The starting design is a miniature protein of 82 residues, folded into three helices and set against Endonuclease V from an unclassified Pseudanabaena.

Target sequence: MIFAVDVDYRSGKAVAAGIVFHDWEAHTPDSTFITQTDQVAEYQPGEFYKREMPIILLLLEKLPQLPKIIVIDGYVYLDRYQKAGLGYHLYNALNAQAAVIGVAKSRFKDIPTEAEVFRSDSHRPLYVTAIGIEESEARDLIKKMHGNHRLPTMLKAVDRLCRDSLLIPNPSL

Starting binder sequence: MDLDDEIMLRIAKKNIENYKAKAKSKKSKRLVKKAEKLYKELKKVVEAGDPALAGKRLNLTYRIGRTAKKLDAAIAEEEAAQ

This is the structural model for those sequences.
Amino acid sequence: MIFAVDVDYRSGKAVAAGIVFHDWEAHTPDSTFITQTDQVAEYQPGEFYKREMPIILLLLEKLPQLPKIIVIDGYVYLDRYQKAGLGYHLYNALNAQAAVIGVAKSRFKDIPTEAEVFRSDSHRPLYVTAIGIEESEARDLIKKMHGNHRLPTMLKAVDRLCRDSLLIPNPSL
Amino acid sequence: MDLDDEIMLRIAKKNIENYKAKAKSKKSKRLVKKAEKLYKELKKVVEAGDPALAGKRLNLTYRIGRTAKKLDAAIAEEEAAQ
Repeated sequence: MIFAVDVDYRSGKAVAAGIVFHDWEAHTPDSTFITQTDQVAEYQPGEFYKREMPIILLLLEKLPQLPKIIVIDGYVYLDRYQKAGLGYHLYNALNAQAAVIGVAKSRFKDIPTEAEVFRSDSHRPLYVTAIGIEESEARDLIKKMHGNHRLPTMLKAVDRLCRDSLLIPNPSL
Repeated sequence: MDLDDEIMLRIAKKNIENYKAKAKSKKSKRLVKKAEKLYKELKKVVEAGDPALAGKRLNLTYRIGRTAKKLDAAIAEEEAAQ
């Protein structure tokens, strides 16, 4: 059981979306989950994970069981010295019971080149970090995910689900 | 205890209960009891909220995770033998 998550923010609210899939080459979700909260932590230097981790935990609590692997939009480690990112904090908050794979679209300063994953014909890599699973294995898994684009189909799907869940209905409705 | 710690403890408890429901062998049942003991210690440390216990809290976190990995393997073995 693999769980990909995304978080988005609007006007002091946060939305988290998650999709469950069981095959790394899946092109459709097995199930989907959404949660919201009005309570977004204040931004603190050096503690950026405090904005996303609470709503990700609320989302995970909706699952009947803890996934074996969680895929986040971001980093487990922020540099070659393993400075803790969101994924590291999430792994510890889950008591090391679920592996976490971070898949980032933009290079964070000092990310080692071995984190780069090139998919399809893209000249722009994804940046893959992991804890609870070998990082080389995590990179191979992200590379083989379904899709002919830089970003895998399932990661596009969770991003779209998250953004669509933030849409404000037309007031005339 | 803050909201994140409350959610974390509930998730950890549910996960151990799921292992307990699946554990059929002597080995996997013993590992469940170890996980339950570690959870009780973790809950005490978290509820105390003492910064001096941060190292103990982190150690318990990794011990629970290692026990869960052993449970995954033990349950997979006994289900494959059925």

The binder's first helix lies along target P54, L57, L58 and E61 and reaches the loop from L63 to L66. Its third helix meets the target stretch from Y91 to Q97. Structures and effects on binding are all computed, so they are presumably reasonable guesses rather than measurements.

Each variant is built on the best design so far, the incumbent, and compared with it. Edits always refer to the binder, and the residues they contact belong to the target.

## Variant 1: L42W, A68G, D72P

Binder L42 grazes target N95, A68 grazes target Q97, and D72 forms a salt bridge with target K68. Predicted binding is essentially unchanged, and the starting design stays. W42 now packs against target N95, while P72 gives up the salt bridge. Either that bridge matters little or its loss is offset.

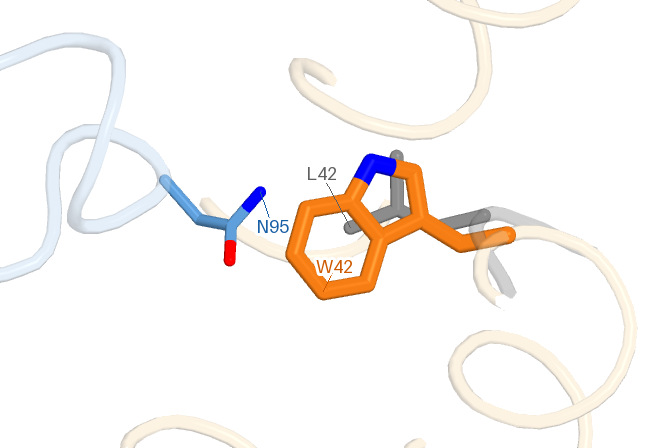
L42W beside target N95, with the old side chain gray, the new one orange and target residues blue. The close-ups each come from a single predicted structure, whose polar contacts are dashed; a bond that most other predictions lack is treated as absent in the text.

## Variant 2: D4L, I7Y, L42M

Binder D4 rests on target P54 and L57, I7 on target L57, L58 and E61, and L42 is at the fringe of target N95. The modelled interface deteriorates sharply, leaving no reliable pose. Tyrosine may be too bulky for the space isoleucine fills, though the other edits could contribute.

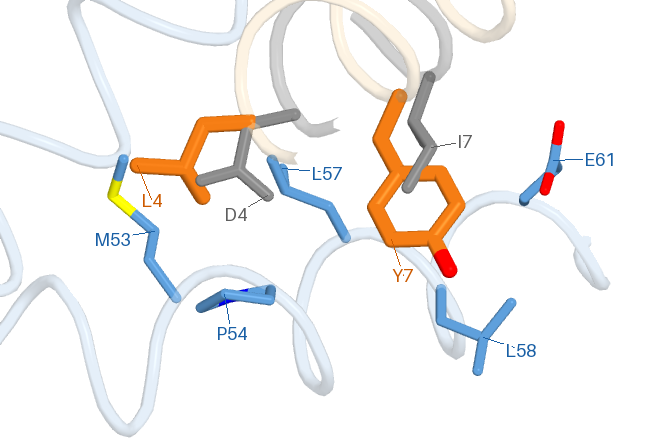
I7Y and D4L with target M53, P54, L57, L58 and E61.

## Variant 3: N18E, T61I

Binder N18 hydrogen-bonds to the backbone of target P64, and T61 sits against target N92 and N95. The pair is predicted to weaken binding greatly, and the binder's placement becomes uncertain. Isoleucine lacks the hydroxyl that may suit these asparagines, and glutamate cannot donate a hydrogen bond to a backbone carbonyl.

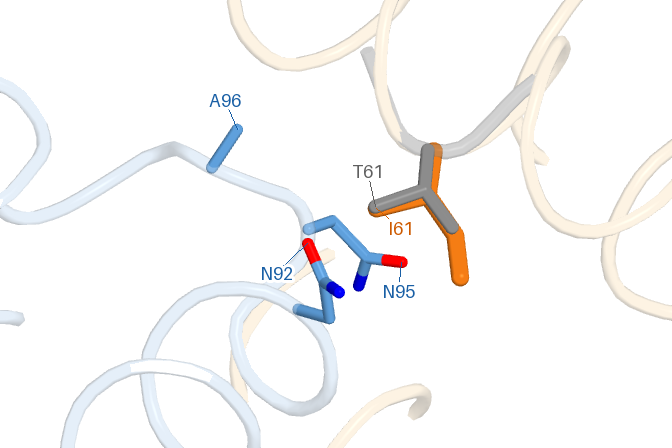
T61I laid onto the starting pose, with target N92, N95 and A96.

## Variant 4: I11K, K14Y, N15F

Binder I11 packs against target E61 and L94, and K14 bonds to the backbone of target E61 and L63. N15 touches target L66 and bonds to Q97. This variant is far inferior by the score, with no dependable pose. Burying a charge at position 11 could be costly, as could replacing two hydrogen-bond donors with large rings.

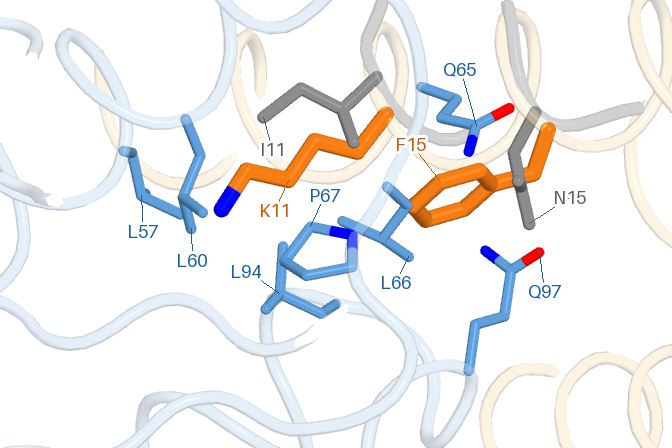
I11K and N15F laid onto the starting pose, with target L57, L60, L66, L94 and Q97 among the residues drawn.

## Variant 5: D4F, I7F, N15S

Binder D4 and I7 share the patch around target L57, while N15 reaches target L66 and Q97. These edits are predicted to impair binding severely, and no convincing pose emerges. The patch is largely hydrophobic, but it may lack room for aromatic rings. Serine may also be too short to replace asparagine.

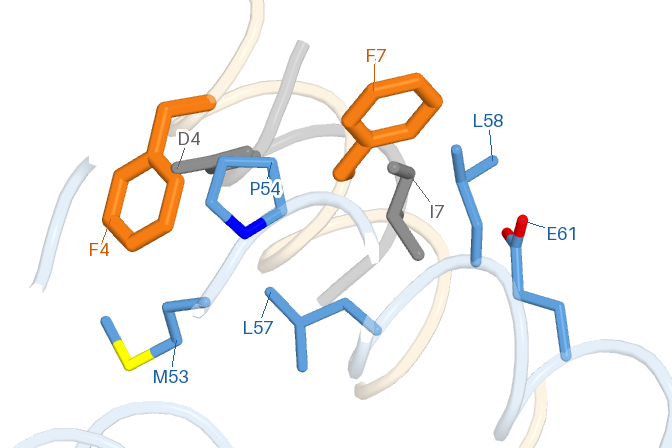
I7F and D4F with target M53, P54, L57, L58 and E61.

## Variant 6: D4E, I11M, A12V

Binder D4 contacts target P54 and L57, I11 contacts target E61 and L94, and A12 skims target N95 and Q97. Predicted binding falls steeply. With no trustworthy pose, the contacts cannot explain why such modest substitutions cost so much.

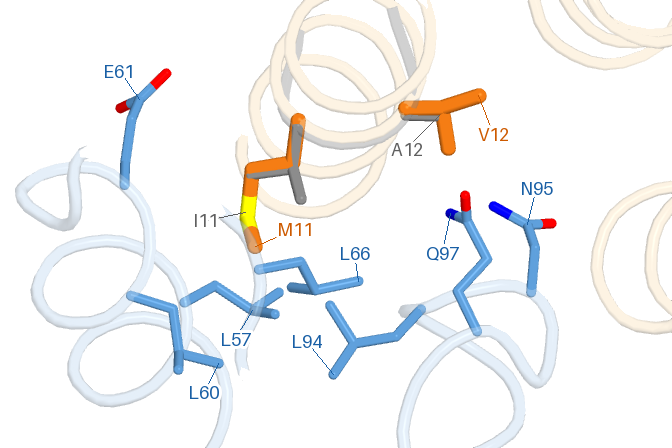
I11M and A12V with target residues including L57, E61, L94, N95 and Q97.

## Variant 7: D4E, Y19N, G65T

Besides D4 on target P54 and L57, this changes binder Y19, which brushes target K68 and Q97, and G65, whose backbone bonds to that of target N95. The modelled interface deteriorates so far that its arrangement is unclear. Glycine lets backbones approach closely, which threonine might prevent, but D4E is also a suspect.

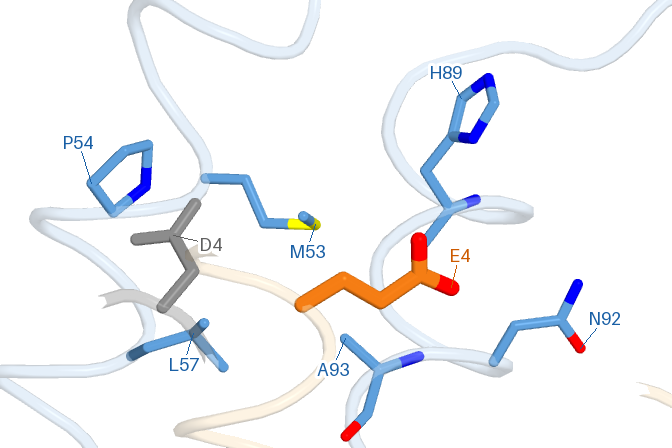
D4E laid onto the starting pose, with target residues including M53, P54 and L57.

## Variant 8: D4V, N15Q

Binder D4 lies on target P54 and L57, and N15 contacts target L66 and bonds to Q97. The pair is predicted to strengthen binding and becomes the incumbent.

V4 packs against target M53 and P54. Q15 bonds to the backbone of target L66, and binder I11 gains contact with target L57 and L66. A compact, uncharged valine plausibly suits this nonpolar patch, while glutamine extends the amide's reach. Their contributions cannot be separated.

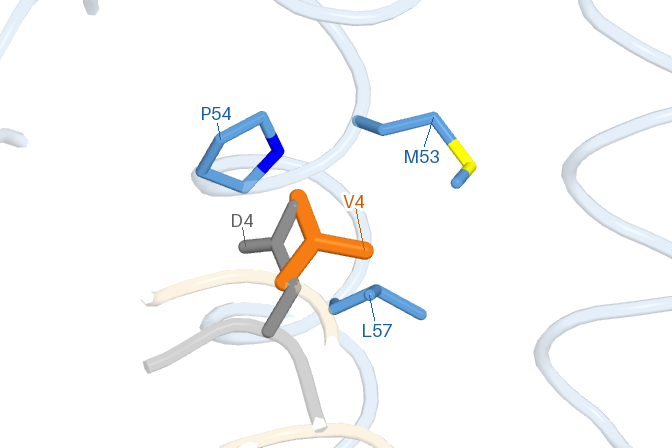
D4V with target M53, P54 and L57.

## Variant 9: Y19F, K22M, L58Y

In the incumbent, binder K22 hydrogen-bonds to target Q65, while Y19 and L58 lightly touch target Q97 and N92, respectively. The edits are predicted to diminish binding greatly. F19 and M22 hold no lasting contact, Y58 only grazes target Y88 and N92, and binder Q15 loses its backbone bond. The lost polar links probably outweigh anything the new ring offers.

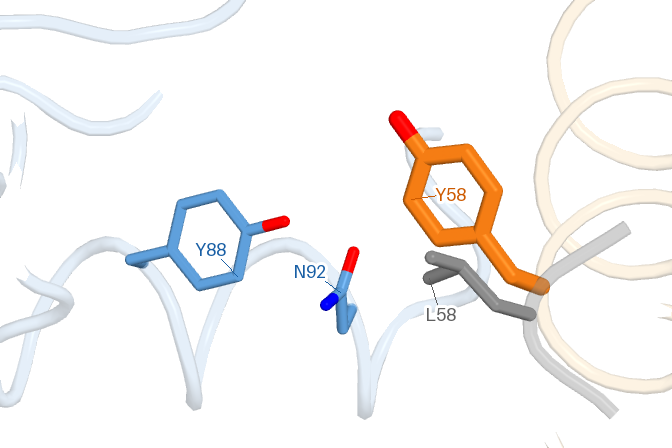
L58Y with target Y88 and N92.

## Variant 10: A12E, L58F, A68P

Binder A12 and L58 make marginal contact with target N95 and N92, respectively, and A68 packs against target Q97. The variant is about level by the score, so the incumbent remains. E12 bonds to target N95 and Q97, but binder G65 loses its backbone bond, and M8 and I11 lose some packing. Gains and losses appear to cancel.

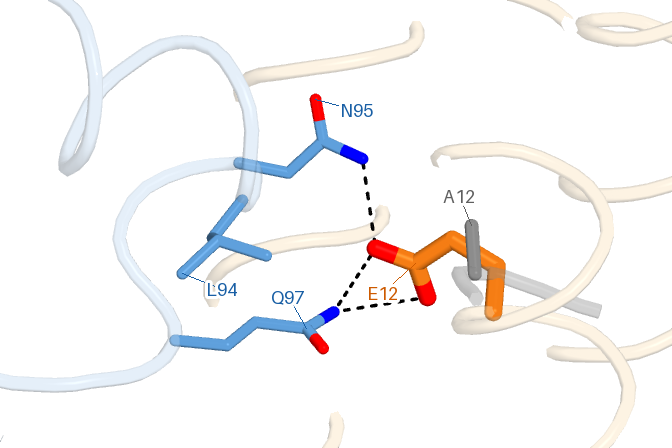
A12E with target L94, N95 and Q97.

## Variant 11: L3M, K14Q, I64D

Binder L3 brushes target P54, and I64 rests on target N95. K14 bonds to the backbone of target E61 and L63 and lies against P64. The combination is predicted to weaken binding substantially.

M3 packs against target P54 and L58, and D64 bonds to target N95 and Q97, yet Q14 scarcely reaches its partners. Lysine's long, positive side chain probably suits the carbonyls at this helix end, although placing a charge at position 64 could also hurt.

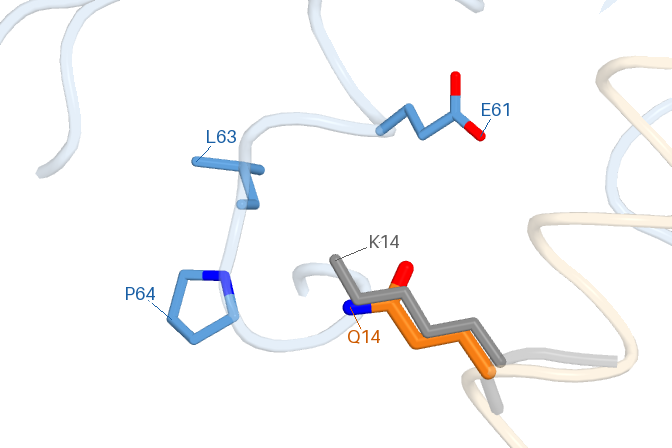
K14Q with target E61, L63 and P64.

## Variant 12: M8Q, A68V

Binder M8 packs against target A93, and A68 against target Q97. Binding is predicted to suffer a large decline. Q8 adds hydrogen bonds to target N95 and the backbone of A93, and V68 still meets target Q97. However, binder V4, I11 and I64 each lose packing, suggesting that the new bonds come at the expense of overall fit.

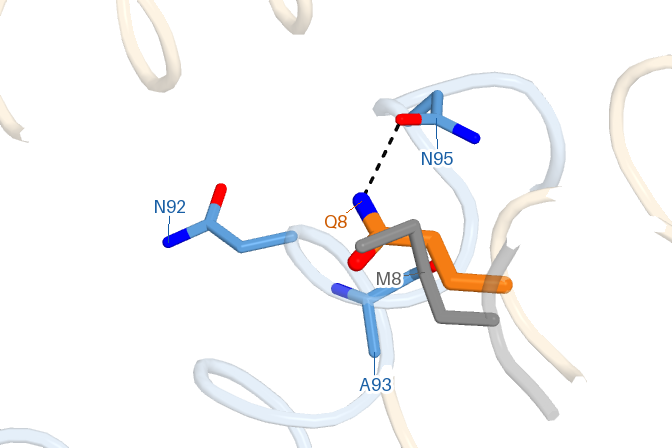
M8Q with target N92, A93 and N95.

## Variant 13: L3Y, A35Y, A68S

Binder L3 skims target P54, A35 has no regular partner, and A68 lies against target Q97. The modelled interface improves, making this the incumbent.

Y3 packs against target P54 and bonds to Q39. Y35 and S68 both touch and hydrogen-bond to target Q97, and binder I64 regains contact with it, though Q15 loses its backbone bond. Surrounding this glutamine with hydroxyls, one supplied by the second helix, is a plausible source of the gain.

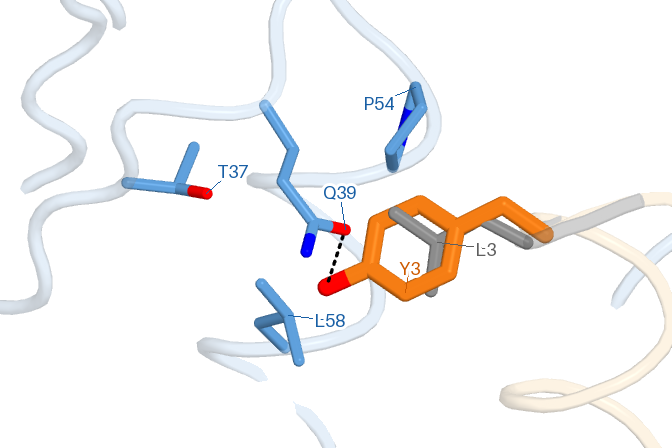
L3Y with target T37, Q39, P54 and L58.

## Variant 14: K14L, S68V

Binder K14 bonds to the backbone of target E61 and L63, and S68 bonds to target Q97. These edits are predicted to impair binding heavily. L14 only grazes target E61, V68 keeps contact without the hydrogen bond, and binder Y35 and Y62 lose packing. Both K14 replacement and V68 have appeared in earlier setbacks, so lost backbone bonds and crowding near target Q97 are each credible causes.

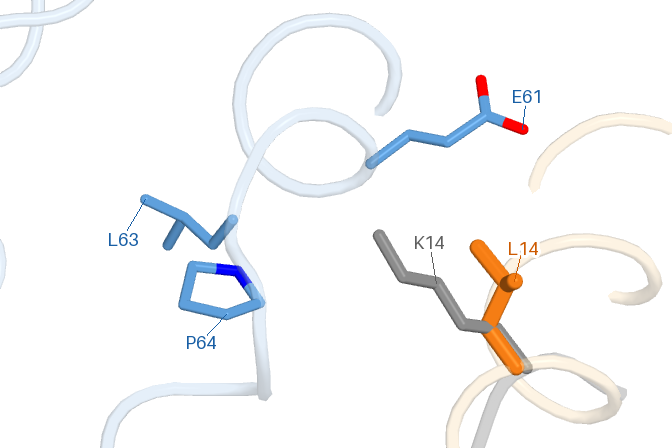
K14L with target E61, L63 and P64.

## Variant 15: I7F, T61L, D72A

Binder I7 sits on target P54, L57 and L58, T61 meets target N92 and N95, and D72 pairs with target K68. The result is markedly inferior by the score and has no reliable pose. An aromatic at position 7 and a hydrophobe at position 61 are likelier culprits than the missing salt bridge, which variant 1 tolerates.

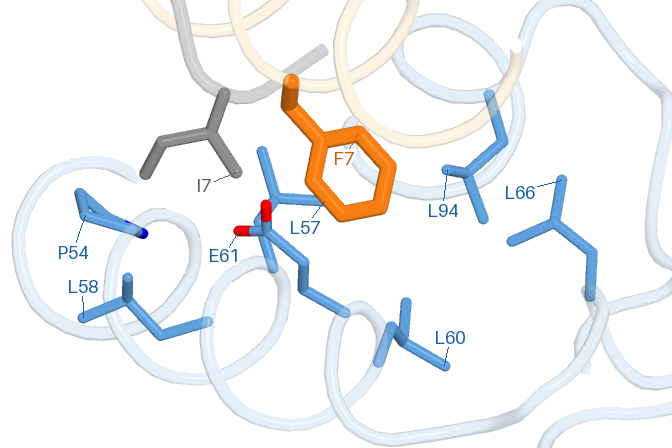
I7F with target residues including P54, L57, L58 and E61.

## Variant 16: V4M, I7V, L42D

Binder V4 covers target M53, P54 and L57, I7 covers target P54, L57 and L58, and L42 borders target N95. The set is predicted to diminish binding. M4 keeps the same partners, but V7 no longer reaches target P54, and binder K14 and I64 lose some packing. Valine may underfill the space, and aspartate may disturb the binder's second helix.

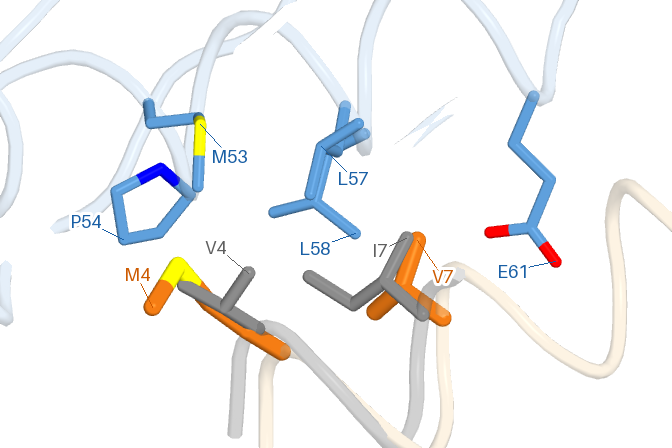
I7V and V4M with target M53, P54, L57, L58 and E61.

## Variant 17: N18V, L42I, K44A

Binder N18 bonds to the backbone of target P64, L42 brushes target N95, and K44 has no stable target contact. The edits are predicted to boost binding, and the variant takes over as incumbent.

V18 trades the hydrogen bond for packing against target Q65, and binder Q15 recovers its bond to the backbone of target L66. The first helix may sit better along this loop, despite some lost packing by binder V4, K14 and Y62. I42 and A44 add no contacts, so any effect of theirs is likely indirect.

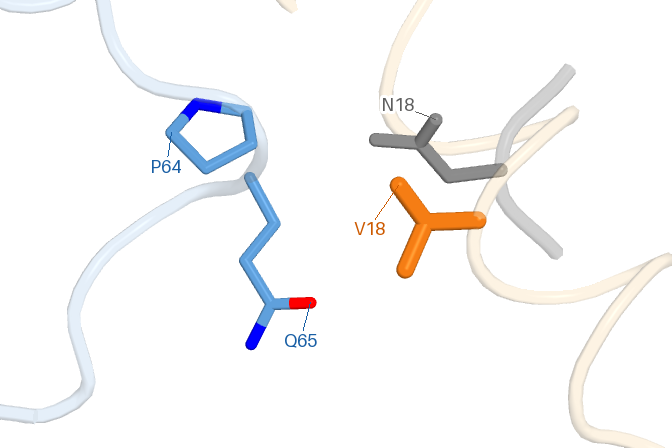
N18V with target P64 and Q65.

## Variant 18: Y3L, V18I, E77A

Binder Y3 now only packs against target P54, V18 rests on target Q65, and E77 has no persistent target partner. Predicted binding holds roughly steady, so the incumbent is retained. L3 and I18 keep the same partners, while binder Q15 loses target L66 and V4 and Y62 regain packing. Tyrosine at position 3 seems dispensable.

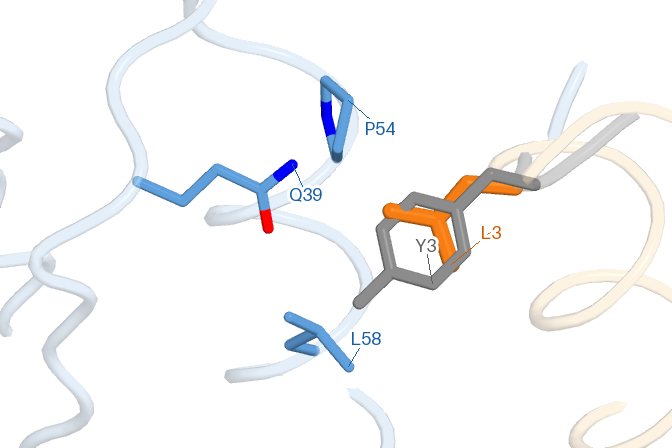
Y3L with target Q39, P54 and L58.

## What this target wants

Variant 17 is the best design overall, carrying L3Y, D4V, N15Q, N18V, A35Y, L42I, K44A and A68S. Its modelled interface is confident, and it is predicted to bind far more strongly than the start.

Final binder sequence: MDYVDEIMLRIAKKQIEVYKAKAKSKKSKRLVKKYEKLYKEIKAVVEAGDPALAGKRLNLTYRIGRTSKKLDAAIAEEEAAQ

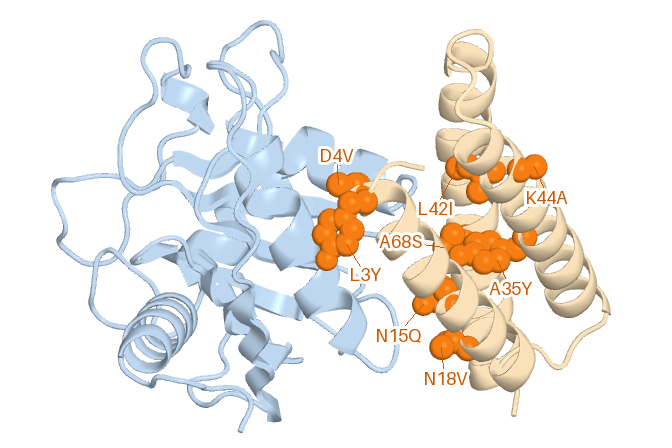
The final complex, with the target pale blue, the binder pale orange and side chains that differ from the start as orange spheres.

Because edits always come in groups, these preferences are inferences. Against target M53, P54, L57 and L58, the predictions favor branched hydrophobic side chains: binder V4, I7 and I11. Along target E61 to L66, they favor a salt bridge from binder R10, backbone hydrogen bonds from K14 and Q15, valine or isoleucine at position 18, and K22 reaching target Q65.

Around target N92 to Q97, the predictions favor hydroxyl-bearing binder residues, Y35, T61, Y62 and S68, supported by packing from M8 and I64. Binder G65 allows a close backbone bond to target N95.

They argue against aromatics at binder positions 4 and 7, replacing K14, hydrophobes in place of T61, and valine at position 68. A new hydrogen bond seems to offer little when the established contacts around it are lost.